How does a small protein grip a surface that offers both backbone hydrogen bonds and greasy side chains, with charges scattered among them? That is the problem posed by this site on an S24/S26 family peptidase from Erysipelotrichales, where strands lie beside a partly hydrophobic helix.

The target sequence: MGINTEQTKTIQIPEVTRRRIVDIHTYLPVLIDIIKSGKDVSVTVTGSSMAPFLAHLRDSIIVSPPPRQFHRGDMVFFQRQDGSYVMHRIHHLKEGKLYLVGDNQTEIEGPIDPEQVFGIVRKVIRNGKLLQKGDFWWDFFEKAWIRIVPLRPAAVKAVSIVYKLRNRQKR

The starting design, an 85-residue minibinder: DKKNKLIIDEDPVYQFSYKTIFRLLKRFKKYAKSGKLNILIMAYEKDKDYPTLFQIKDEKSLEKAEKYIKKNKKKFGDNSFKIKI

Nothing here is measured: the structures are predictions, and every binding outcome is inferred from them. Each round makes a mutation in the working design, the best binder so far.

## Round 1: L6V

What does L6V do in the binder's first strand? Predicted affinity falls sharply. L6 makes a backbone hydrogen bond with target V22 and nestles among V22, I24, L28 and V43. With valine, the model cannot place the binder reliably, so inadequate reach is only a plausible explanation. Leucine stays.

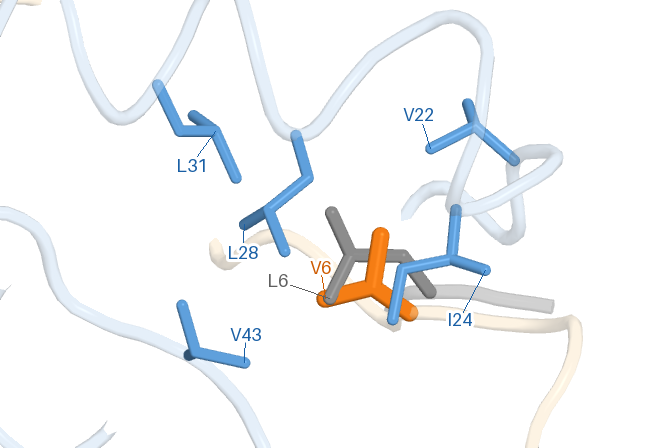
L6V beside target V22, I24, L28 and V43, with the old side chain gray, the new one orange and target residues blue. Throughout, dashed lines are the polar contacts of just the one model drawn; the text goes by what most predictions agree on, which may be fewer bonds.

## Round 2: P12Q

And P12Q, in the second strand? Predicted affinity rises greatly, and this becomes the working design. Proline has no consistent partner, whereas glutamine lies against target S42 and hydrogen bonds to its backbone. Among other shifts, binder S34 and K36 reach target T26 and D23. The new bond may anchor the strand, though removing proline could also help.

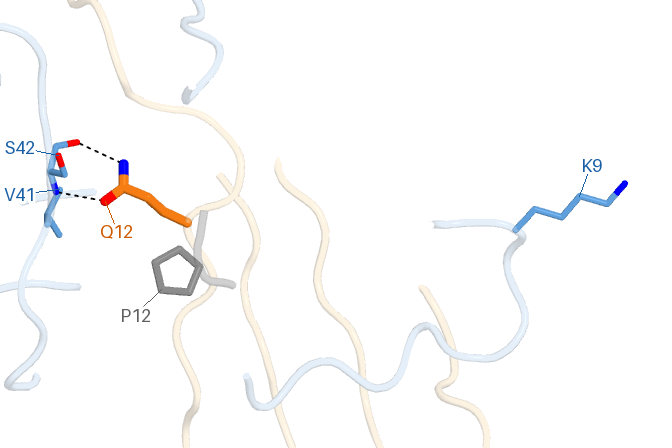
P12Q with target K9, V41 and S42.

## Round 3: Y14F

Does removing a second-strand hydroxyl with Y14F matter? Yes: the design is more likely to bind, by the model, and the mutation is kept. Both rings touch target I34, K39 and V41, so the contacts do not explain the gain. Perhaps this largely nonpolar patch offers a hydroxyl little in return for lost water.

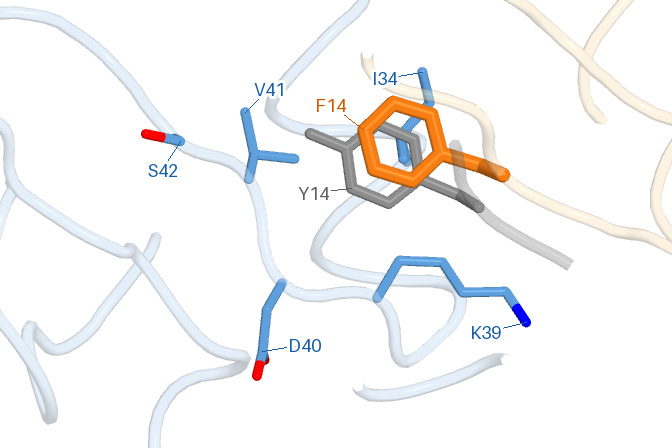
Y14F near target I34, K39 and V41.

## Round 4: D9P

What happens when D9P puts proline in the first strand? Predicted affinity increases, and proline joins the working design. Aspartate hydrogen bonds to target S42, T44 and S60; proline simply rests against S42. Meanwhile, binder L6 and I85 pick up target Y27. A stiffer backbone, or less charge to bury, may outweigh the lost bonds.

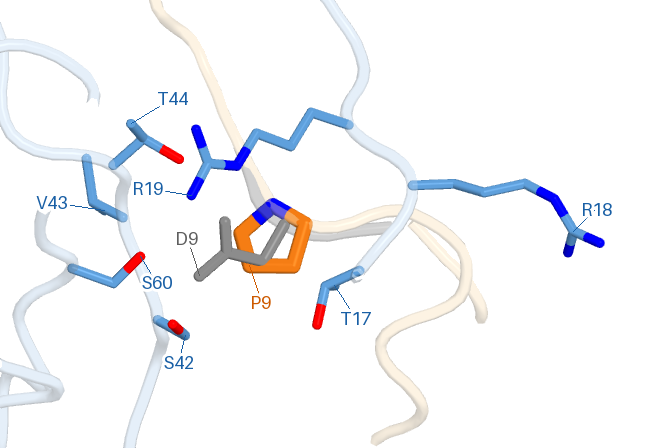
D9P among target T17, S42, V43, T44 and S60.

## Round 5: L6F

How does a larger first-strand side chain fare, with L6F? The variant is expected to be a weaker binder, so L6 remains. Phenylalanine keeps the backbone bond to target V22 and reaches L31 and V43, but loses Y27. Since valine also does worse, the site seems to prefer leucine's size and shape.

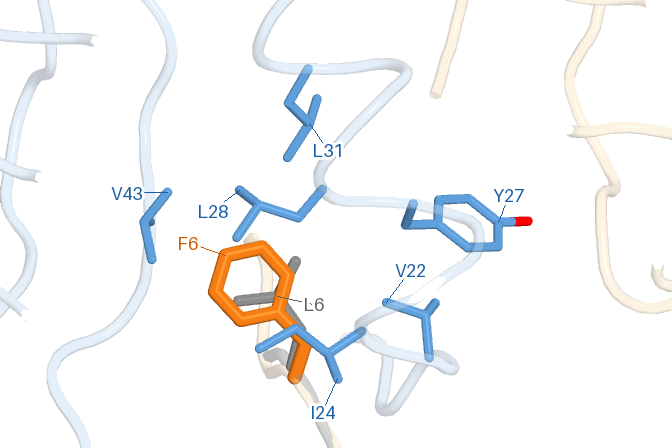
L6F with target V22, I24, Y27, L28, L31 and V43.

## Round 6: E10K

What about reversing a loop charge with E10K? Predicted affinity is about unchanged, and E10 stays. Lysine preserves the backbone bond to target R18 and the contact with R20, adding R19 while bringing positive charge near R18. The backbone may matter more here than the charge.

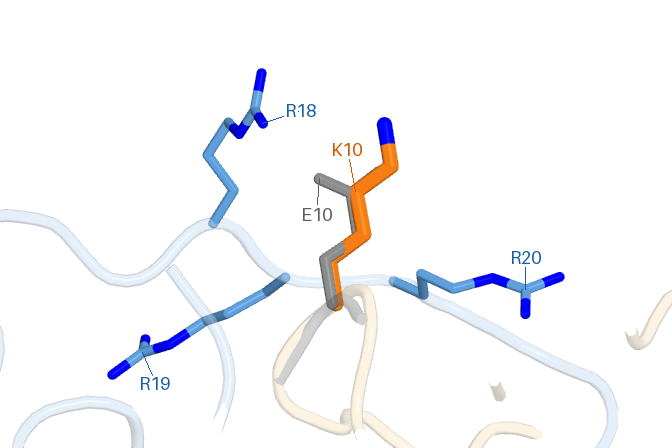
E10K alongside target R18, R19 and R20.

## Round 7: F16H

Is one ring as good as another when F16H alters the second strand? Predicted affinity decreases, so phenylalanine is retained. It touches target I34 and K39, while histidine keeps only K39. The smaller, more polar ring probably covers the hydrophobic helix face less well.

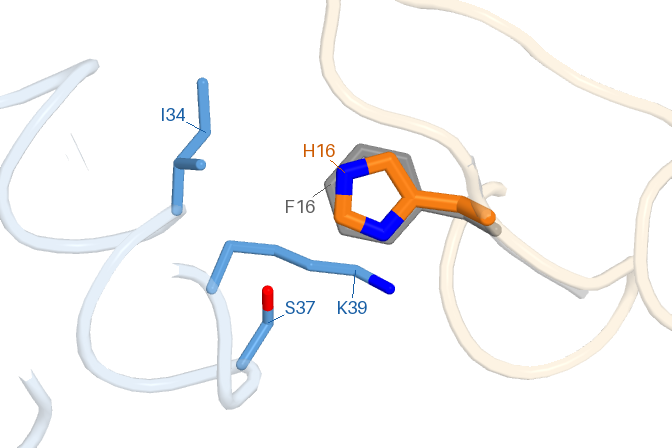
F16H near target I34, S37 and K39.

## Round 8: I85V

What follows from trimming the binder's C-terminal strand residue with I85V? Predicted affinity holds roughly steady, and the working design keeps I85. Valine still meets target Y27 and L31 but no longer reaches I34. That contact appears dispensable, perhaps because binder F14 and F16 also cover target I34.

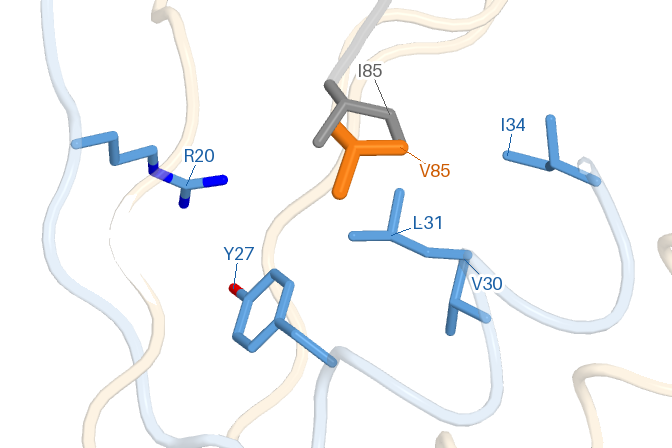
I85V with target Y27, L31 and I34.

## Round 9: F28L

How does the binder's first helix take F28L? The design is far less likely to bind, by the model, and is set aside. Either residue touches target V30, so that contact alone cannot explain the drop. Elsewhere, binder F16 loses target I34, and binder L24 and Y31 lose interactions with target D33. The ring may help position its neighbors.

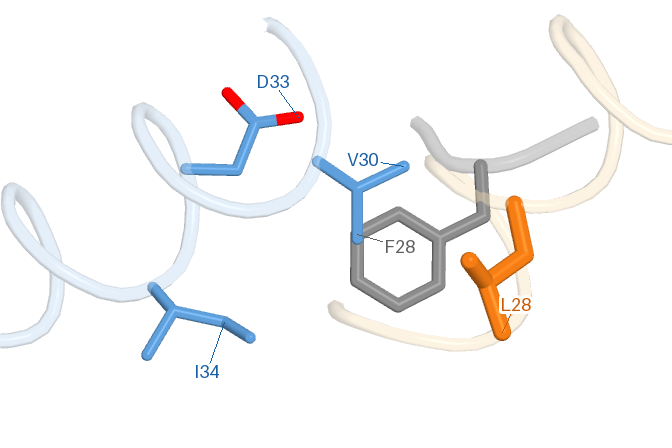
F28L facing target V30, D33 and I34.

## Round 10: I7A

What if I7A cuts a first-strand side chain to a methyl group? Predicted affinity falls, and I7 stays. Alanine retains the backbone bond and contact with target T44 but gives up R19 and T46. Side-chain coverage apparently adds something that strand pairing alone cannot supply.

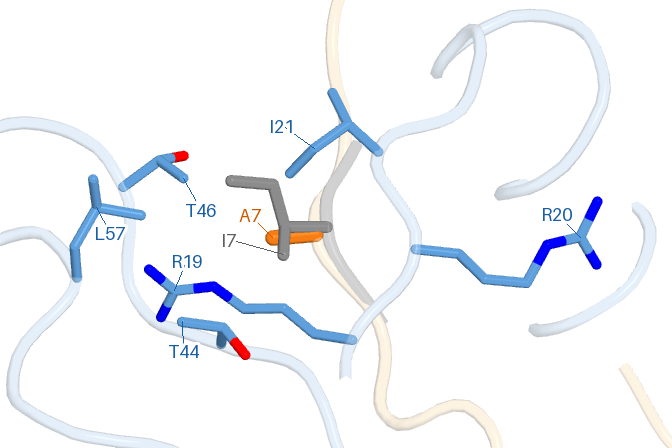
I7A beside target R19, T44 and T46.

## Round 11: K5R

Does the kind of positive charge matter when K5R changes the first strand? The variant is about as likely to bind, by the model, and is not adopted. Both residues lean against target I21, which either one's hydrocarbon stem can plausibly do.

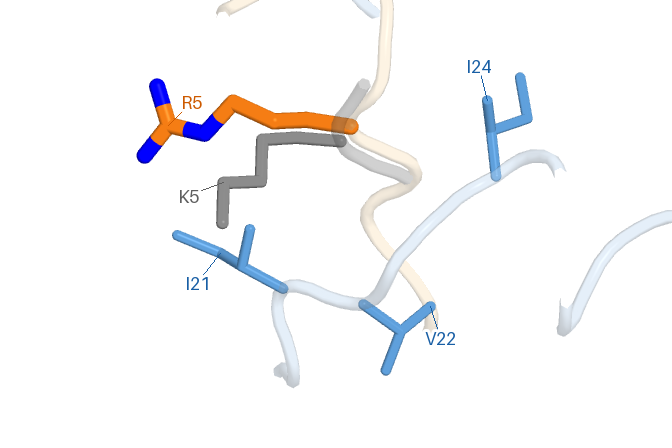
K5R near target I21, V22 and I24.

## Round 12: P9A

What does P9A make of the first strand's proline position? Predicted affinity decreases, so proline remains. Its contact with target S42 gives way to glancing approaches to R18, R19 and S42, and binder L6 loses target Y27. Proline outperforms both aspartate and alanine, suggesting that its ring or rigidity contributes beyond simply being uncharged.

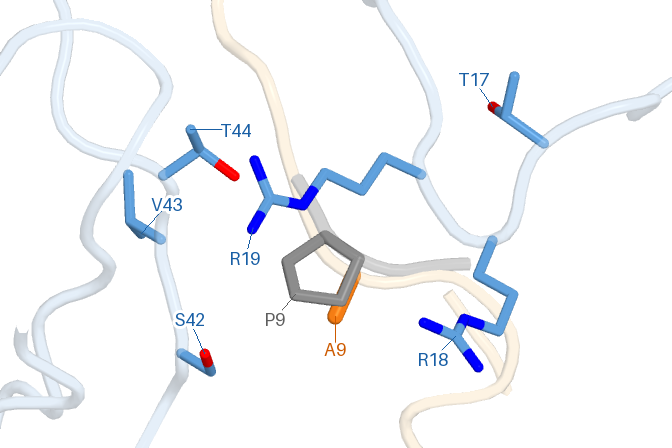
P9A with target R18, R19 and S42.

## Round 13: L24F

And adding a ring to the first helix with L24F? This is expected to be a weaker binder, and L24 is kept. Leucine lies against target D33, whereas phenylalanine meets V30 and I34. Binder F16 loses target I34, and binder N4 loses its hydrogen bond to target H25. The added bulk may displace existing contacts.

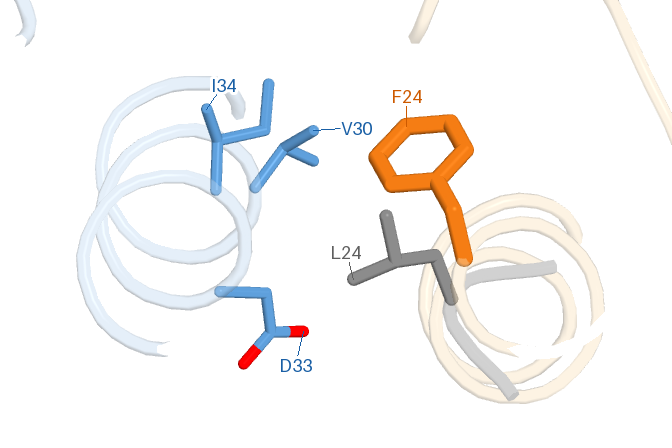
L24F opposite target V30, D33 and I34.

## Round 14: I8Q

What comes of making the first strand more polar with I8Q? Predicted affinity falls steeply, and isoleucine stays. In the working design, I8's only steady target contact is a backbone bond to R20, and the variant yields no trustworthy placement to compare. Isoleucine may support the strand's shape or a nonpolar environment that glutamine disrupts.

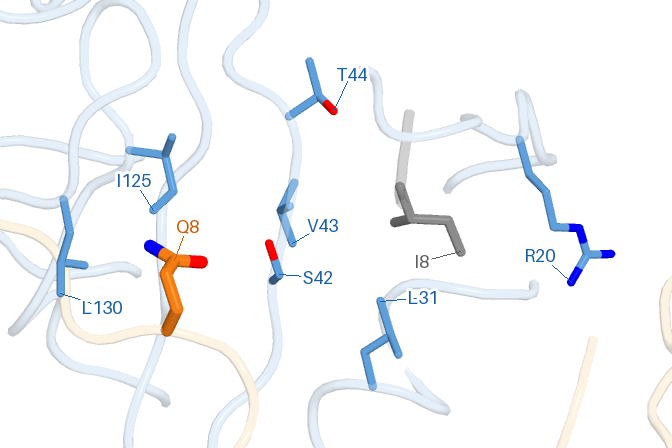
I8Q laid onto the earlier design's pose, near target R20, L31 and V43.

## Round 15: F28H

How does a polar ring behave in the first helix, with F28H? Predicted affinity decreases, leaving F28 in place. Histidine keeps target V30 and adds a hydrogen bond to D33, but binder Y31 loses its own bond to that aspartate. The drop is smaller than with leucine, suggesting that a flat ring helps and a nonpolar one suits best.

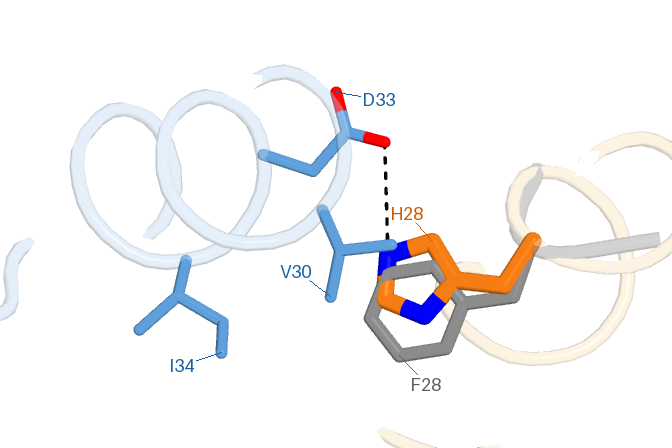
F28H beside target V30, D33 and I34.

## What this target wants

The best design carries D9P+P12Q+Y14F. It is expected to be a much stronger binder than the start, and its interface is predicted with confidence.

Its sequence: DKKNKLIIPEDQVFQFSYKTIFRLLKRFKKYAKSGKLNILIMAYEKDKDYPTLFQIKDEKSLEKAEKYIKKNKKKFGDNSFKIKI

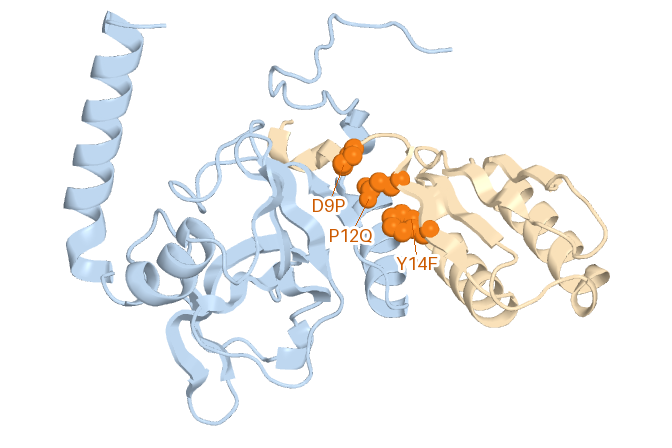
The final complex, with the target pale blue, the binder pale orange and the side chains changed by D9P+P12Q+Y14F as orange spheres.

So what do the predictions favor? Along the target's strands, they favor backbone pairing from binder positions 4, 6, 7, 8 and 10, supported by leucine at 6 and isoleucines at 7 and 8. Near target S42, they prefer proline at binder position 9 and a hydrogen-bonding glutamine at 12. Over the target's helix and neighboring residues, they prefer nonpolar rings at binder positions 14, 16 and 28, with leucine at 24.

Binder positions 5, 10 and 85 tolerate the one substitution tried at each. The predictions argue against resizing the binder's L6, shortening I7, making I8 polar, replacing P9 with alanine, enlarging L24, or giving up phenylalanine at 16 or 28. An extra contact or hydrogen bond is no guarantee of higher predicted affinity, especially when a neighbor loses one in exchange.